# Nanobody mutations against a Frankiaceae THEM4 thioesterase

The target was the acyl-coenzyme A thioesterase THEM4 from Frankiaceae, possibly a single domain of the protein. The binder was a 122-residue nanobody.

Target sequence: MTVEDPIELPWHVLADYRCFGCSPHNPHGIQLRFTHRGDGLRTVFRLGRAYESYPGVVHGGLLGVIADEIMGNLIVLRTGQIPFTTGMRMRYVLPVTVGGRYECVARVRDGDGQLIHTEAEIREEDGPLVATATASYRTVSLDAARARISLDAPEIARLRQALSATGPAAETPTRSALPEESHVRVD

Starting nanobody: QVQLVESGGGLVQAGGSLRLSCAASGSISLFSAIGWYRQAPGKQRELVAVIRPYGNPEYADSVEGRSTISSDNAKNTVYLQLSSLKPEDTAVYYCNANAIFRTKSNPQNNYWGQGTQVTVSS

Here is the predicted structure of the unmutated complex.
Amino acid sequence: MTVEDPIELPWHVLADYRCFGCSPHNPHGIQLRFTHRGDGLRTVFRLGRAYESYPGVVHGGLLGVIADEIMGNLIVLRTGQIPFTTGMRMRYVLPVTVGGRYECVARVRDGDGQLIHTEAEIREEDGPLVATATASYRTVSLDAARARISLDAPEIARLRQALSATGPAAETPTRSALPEESHVRVD
Amino acid sequence: QVQLVESGGGLVQAGGSLRLSCAASGSISLFSAIGWYRQAPGKQRELVAVIRPYGNPEYADSVEGRSTISSDNAKNTVYLQLSSLKPEDTAVYYCNANAIFRTKSNPQNNYWGQGTQVTVSS
Repeated sequence: MTVEDPIELPWHVLADYRCFGCSPHNPHGIQLRFTHRGDGLRTVFRLGRAYESYPGVVHGGLLGVIADEIMGNLIVLRTGQIPFTTGMRMRYVLPVTVGGRYECVARVRDGDGQLIHTEAEIREEDGPLVATATASYRTVSLDAARARISLDAPEIARLRQALSATGPAAETPTRSALPEESHVRVD
Repeated sequence: QVQLVESGGGLVQAGGSLRLSCAASGSISLFSAIGWYRQAPGKQRELVAVIRPYGNPEYADSVEGRSTISSDNAKNTVYLQLSSLKPEDTAVYYCNANAIFRTKSNPQNNYWGQGTQVTVSS
């Protein structure tokens, strides 16, 4: 499954990254790679017999994994925030066959900075619609996400840098050093 | 390849207002951040304001309360409205945009315009 010139995901700065959906280092995973499609994302996939449900049919739950992964990474790339899925709905139109080639395309439908709605479509490559997904995500900063994900301080520092879009416009405007609410001597 | 073109600079009296425009050659919805910087002669370039697609606008302390950043996605243009201008606002104002869809063959994720001069006289 080759994607020409794939997008550099922020997660790749983590040496022990094992995401089932997109880590290139998880031998049991799908190893998705993404390109942009307009302001959204595209991935192509072909799944072998290890992913079978009924003979010759890919397990439908894996389409949910693929859709959640592409939609979540789209949010990471567009916002620099960490999304947590709050709901997802799949609609299945046609079965996905073992060894067949498919594409998934995702876009942001709307959002308000903390709650973001997305949609995805899965199609046979050059063929008909196979499934659709809609989802909602609550986003938090990397610092807030630390309470829920297992990363050490060096990993957080690397990921923070990768989640920044780099360059000056991507930075929050500089504020004066914050006075602490306790009695520190700052102006 | 994205190009950013600023306009709307010029000479203005202290207390006056200006609206700067940044027109992008591509869709501004593809950027993770787009905003404005300024650089006075002999000084470091400083952030003025930034807008993000799913966040509130953010402003430097020096212009908060007297500036407004906004976008028109249909025209691929971002605006900076400055009011109550002071002589210390005199600078070249630059548009900057960051894209997060970078690849090995297209690693650039940071784009600058050529700048527009704002001069505030007393």

The target's site included an N-terminal loop (D5 to E8), a helix ending in L77, R78 and T79, a strand and loop region spanning V108 to I116, and the stretch from A162 to A169. All structures and binding effects here came from computation, not experiment. Residues are numbered sequentially along each chain, without an antibody numbering scheme. Each variant was built from and compared with the parent, the best design up to that point.

## I100L

The CDR3 mutation I100L ranked better and was carried forward. Both side chains lay against the target's L77 and R78, but the pose shifted and the binder's R52 gained a hydrogen bond to the backbone of target T79. Leucine branches farther from the backbone than isoleucine, which may have fitted this helix more comfortably.

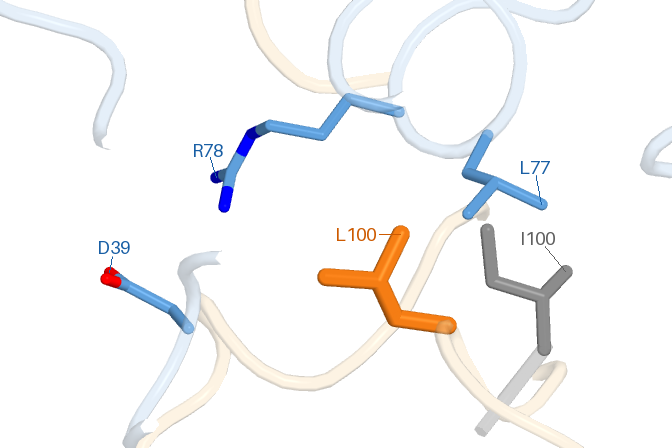
I100L near target D39, L77 and R78, with the old binder laid onto the new pose; in close-ups the old side chain is gray, the new one orange and the target's residues blue. Throughout, dashed lines are the polar contacts of just the one model drawn; the text goes by what most predictions agree on, which may be fewer bonds.

## R52I

R52I, in CDR2, ranked far worse. The arginine had hydrogen-bonded to the backbone of target T79 and rested against T79 and A165. The variant could not be placed reliably, perhaps because isoleucine lacks arginine's reach and polar tip.

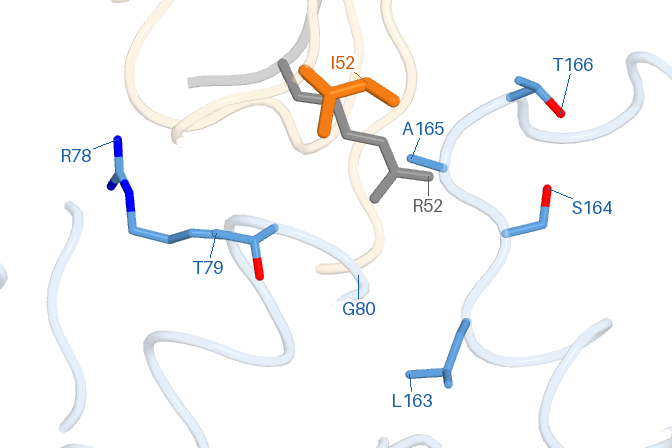
R52I laid onto the parent's pose, near target R78 to G80 and L163 to T166.

## R52N and Y54T

Together, R52N and Y54T made the modelled interaction much weaker, and no dependable binding arrangement emerged. In the parent, the binder's R52 reached target T79, while its Y54 touched target R78, V108, D110, G111 and I116 and formed a backbone-to-backbone hydrogen bond with G113. Both replacements were shorter and may have left these surfaces uncovered, though their effects could not be separated.

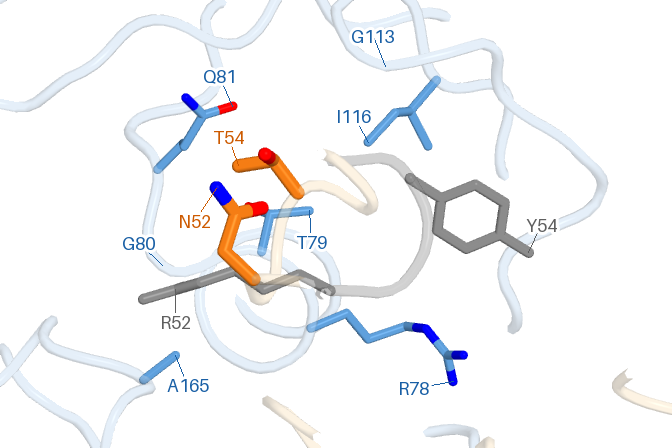
R52N and Y54T laid onto the parent's pose, near target R78 to Q81, G113, I116 and A165.

## N98G

N98G, in CDR3, was computed to be unfavorable. The asparagine had hydrogen-bonded to the backbone of target A165 and contacted T166, whereas glycine only grazed T166 and G167. Binder R45 also lost target P173, and binder F101 lost target L74. Removing the side chain may have left a gap or loosened the loop.

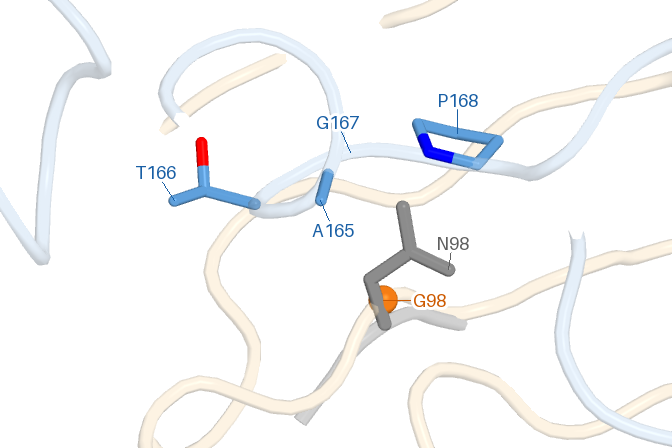
N98G beside target A165 to P168.

## A33S

The CDR1 mutation A33S left the ranking about the same and was not kept. Serine retained alanine's contact with target A165 and added a hydrogen bond to its backbone. Binder R102 gained contact with target E8, but binder Y37 and F101 lost target A169 and L74, respectively, so gains and losses may have cancelled.

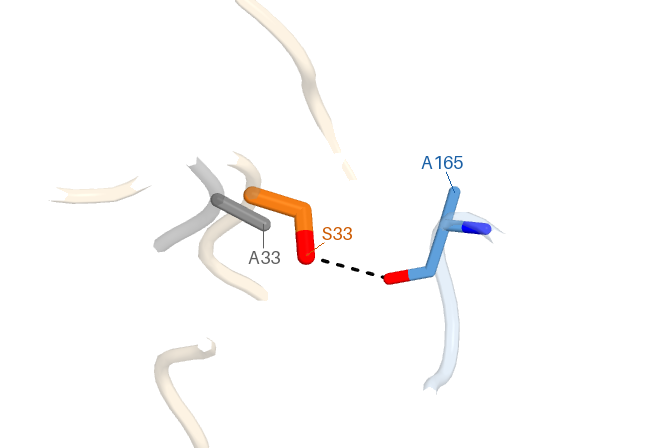
A33S beside target A165.

## S105T

S105T, in CDR3, was predicted to be harmless but no improvement, and the parent stayed. Like serine, threonine hydrogen-bonded to target D5 through both backbone and side chain. Its extra methyl group came with closer packing against D5, while the pose moved and binder R45 lost target P173.

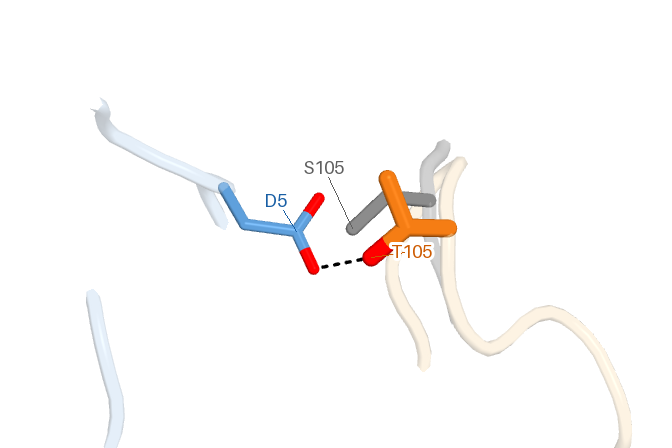
S105T beside target D5.

## N98L and A99S

With N98L and A99S in CDR3, the modelled interaction got stronger, and both mutations entered the parent. Leucine lay against target S164, giving up asparagine's hydrogen bond to A165. Position 99 made no consistent target contact as either residue.

In the shifted pose, binder S32 and Y54 met target T79, and Y54 hydrogen-bonded to target R78. Binder R52 lost its bond to T79, and framework Y37 and R45 lost target A169 and P173. Neither mutation could be credited alone, but the asparagine's hydrogen bond appeared dispensable.

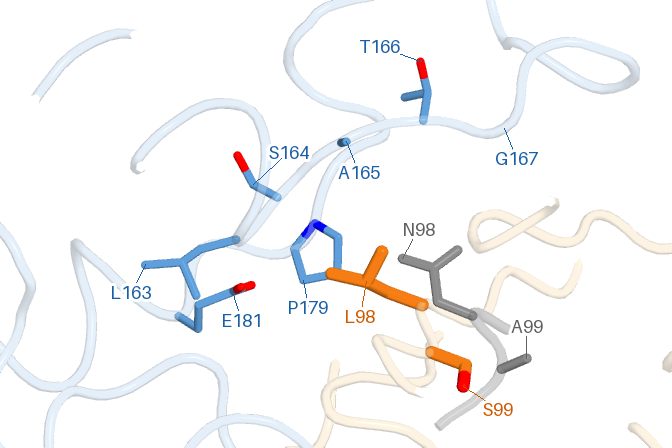
N98L and A99S with target L163 to G167, P179 and E181.

## N109L

N109L, in CDR3, ranked about level with the parent and was set aside. Asparagine had only brushed target A162, and leucine did little more at Q161 and A162, suggesting a peripheral position. As the pose shifted, binder S32 exchanged its contact with target T79 for a hydrogen bond to the L77 backbone, and binder F101 regained target L74.

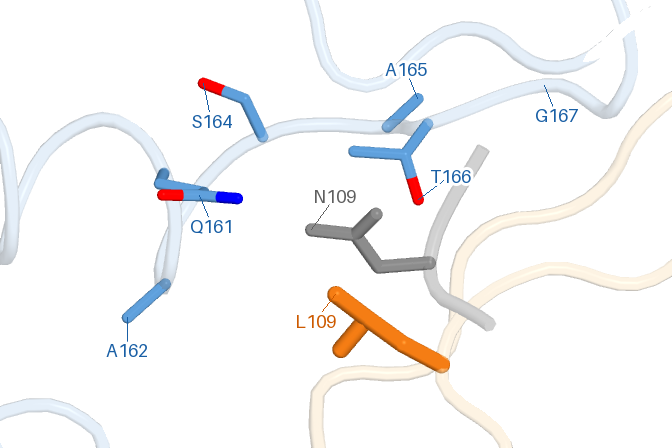
N109L near target Q161, A162 and S164 to G167.

## S32R

S32R, in CDR1, was predicted to be very harmful. The small serine had sat against target T79, and with arginine the nanobody had no trustworthy placement. A long, positive side chain may have crowded the helix end or been repelled by target R78.

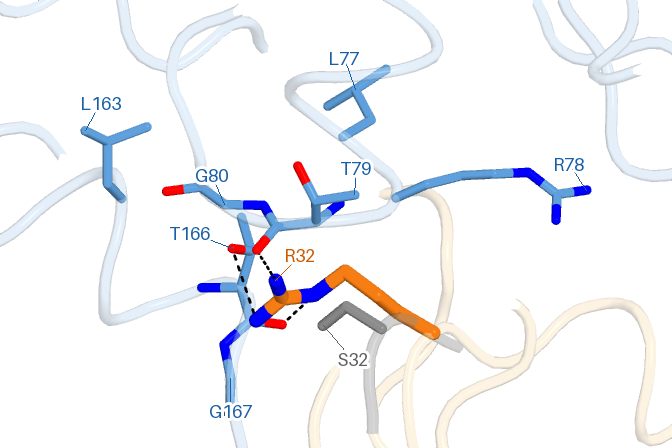
S32R near target L77 to G80, L163, T166 and G167.

## K104R and N109Y

The CDR3 pair K104R and N109Y made little difference to the ranking, so neither was adopted. The pose shifted, and arginine formed a salt bridge with target E8, which lysine had simply touched. Tyrosine lay against target A162 and hydrogen-bonded to its backbone, replacing asparagine's glancing contact. Exposed polar interactions compete with water, which might explain the lack of benefit.

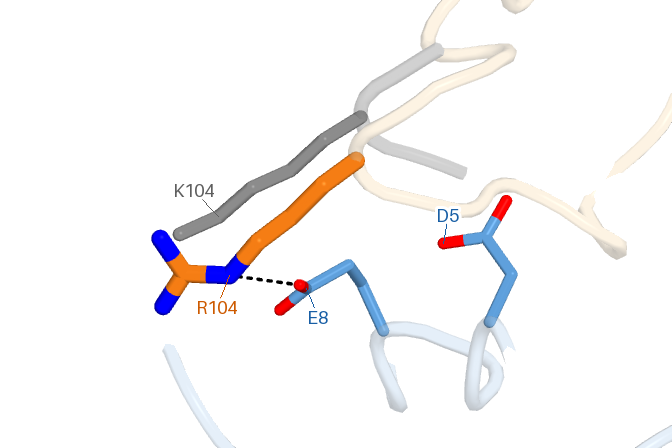
K104R near target D5 and E8.

## Y54H

For Y54H, the modelled interaction became far weaker. Tyrosine had touched target T79, V108, G111 and I116, hydrogen-bonded to R78 and paired backbones with G113. The variant yielded no credible pose. Histidine's smaller, more polar ring probably could not cover the same partly hydrophobic surface.

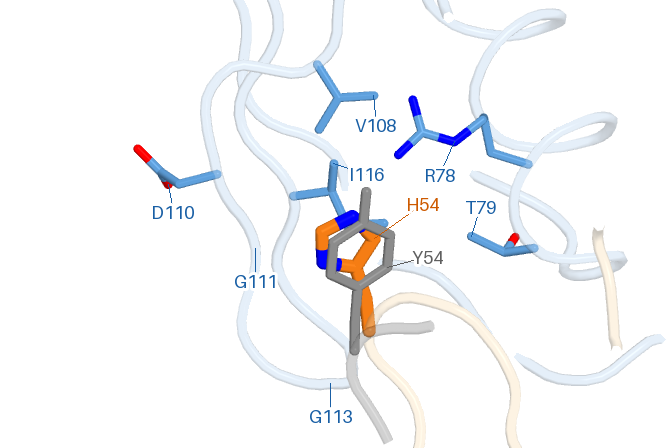
Y54H with target R78, T79, V108, D110, G111, G113 and I116.

## S105R

S105R was computed to be roughly neutral and was not retained. In a shifted pose, arginine kept the backbone hydrogen bond to target D5 and leaned against that residue, but lost serine's side-chain bond. Serine, threonine and arginine all shared the backbone bond, suggesting that the side chain mattered little.

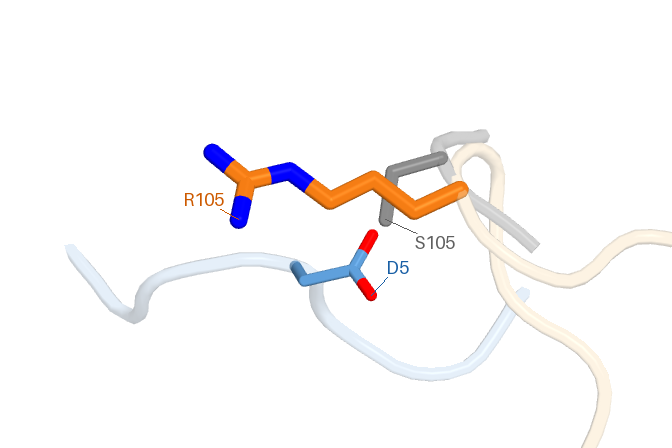
S105R beside target D5.

## L100P

L100P ranked much worse. Leucine had bridged target L77 and L163, while proline reached only L77. The pose rearranged: binder S32 and Y54 lost target T79, and binder F101 lost target R78. New contacts from binder L30 to target G38, and from S32 to target R78 and T166, did not compensate. Proline probably covered less hydrophobic surface and constrained the CDR3 backbone.

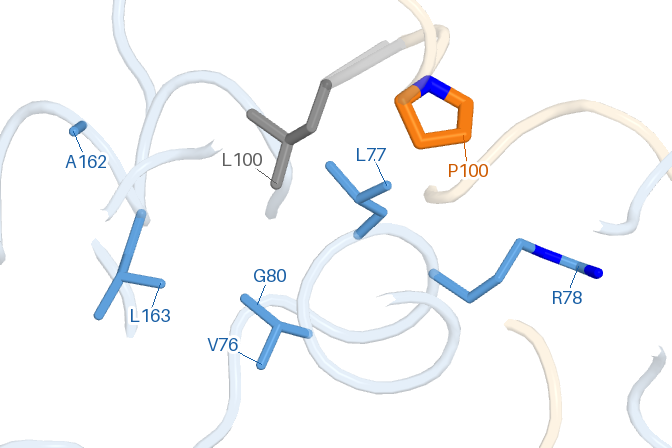
L100P near target V76 to R78, G80, A162 and L163.

## E58Y

The ranking hardly changed with E58Y, in CDR2, and the parent was kept. Glutamate had touched target V184, whereas tyrosine met P173 in a shifted pose that also brought binder F101 against target L74. Trading one contact in the target's C-terminal tail for another apparently mattered little.

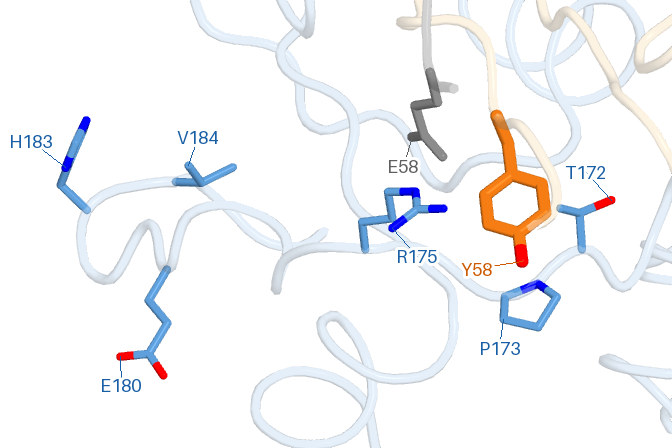
E58Y near target T172, P173, R175, E180, H183 and V184.

## G55V

G55V, in CDR2, was predicted to be helpful and became part of the parent. Glycine had made no lasting target contact, and valine only skimmed target Q81, G113, I116 and T139. In the new pose, binder S32 and R52 hydrogen-bonded to the backbones of target L77 and T79, respectively, and binder Y54 gained target D110. S32 and Y54 left T79, and Y54 lost its bond to target R78. Valine's own contacts seemed too light to explain the gain, so it may have acted by restricting the loop's shape.

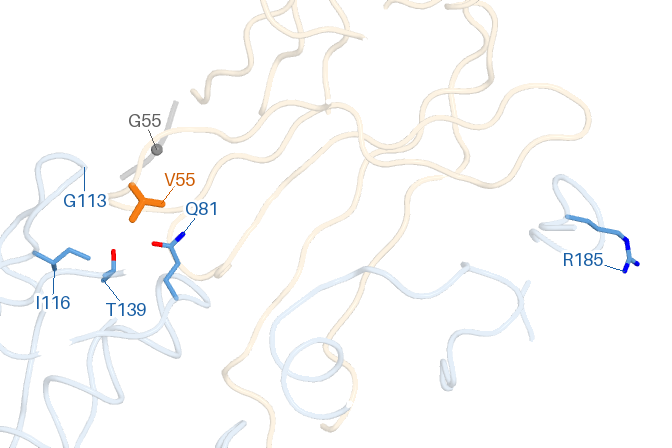
G55V near target Q81, G113, I116, T139 and R185.

## Y54K and F101Y

Combining Y54K in CDR2 with F101Y in CDR3 was computed to be strongly unfavorable, leaving no reliable pose and the parent unchanged. Binder Y54 had covered target V108, D110, G111 and I116, and binder F101 had nestled among target I7, H36, L41, L77 and R78. Lysine removed an aromatic face, and tyrosine would have brought a hydroxyl into a largely hydrophobic cluster. Either or both could have been responsible.

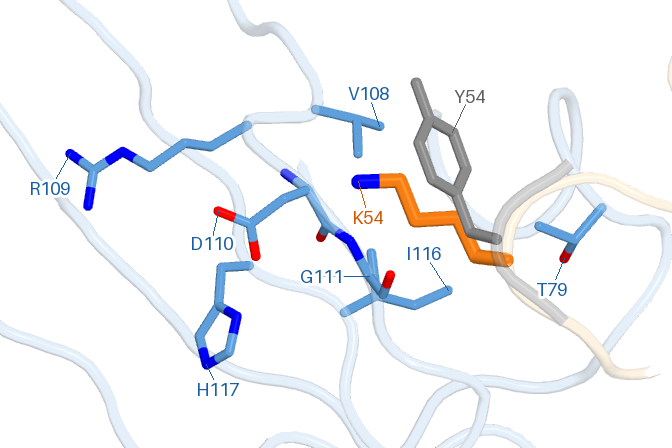
Y54K laid onto the parent's pose, near target T79, V108 to G111, I116 and H117.

## The final design

The best design carried G55V, N98L, A99S and I100L. It ranked far better than the starting nanobody, and its interface was predicted with moderate confidence.

Final nanobody: QVQLVESGGGLVQAGGSLRLSCAASGSISLFSAIGWYRQAPGKQRELVAVIRPYVNPEYADSVEGRSTISSDNAKNTVYLQLSSLKPEDTAVYYCNALSLFRTKSNPQNNYWGQGTQVTVSS

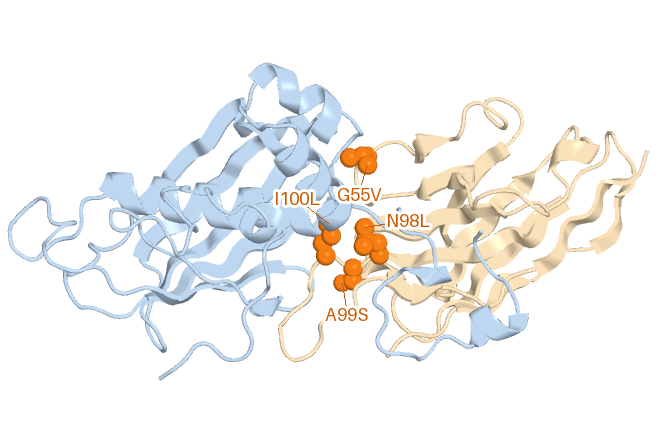
The whole final complex, with the target pale blue, the binder pale orange and the side chains that differ from the start as orange spheres.

## What the predictions favor for this target

The predictions favored a hydrophobic CDR3 center, with binder L100 bridging target L77 and L163 and binder F101 among target I7, H36, L41, L77 and R78. In CDR2, they favored a large aromatic at 54 over target V108 to I116, a long arginine at 52 reaching the target's T79 backbone, and valine over glycine at 55. A small serine suited binder position 32 beside the helix, and leucine at 98 was favored together with serine at 99.

Binder residues 102 to 105 held the target's D5 to E8 loop, partly through backbone hydrogen bonds. Substitutions at binder positions 33, 58, 104, 105 and 109 brought no predicted gain, even when they added polar contacts. The changes to avoid were arginine at 32, glycine at 98, proline at 100, and shorter or non-aromatic replacements for R52 and Y54, respectively, along with histidine at 54.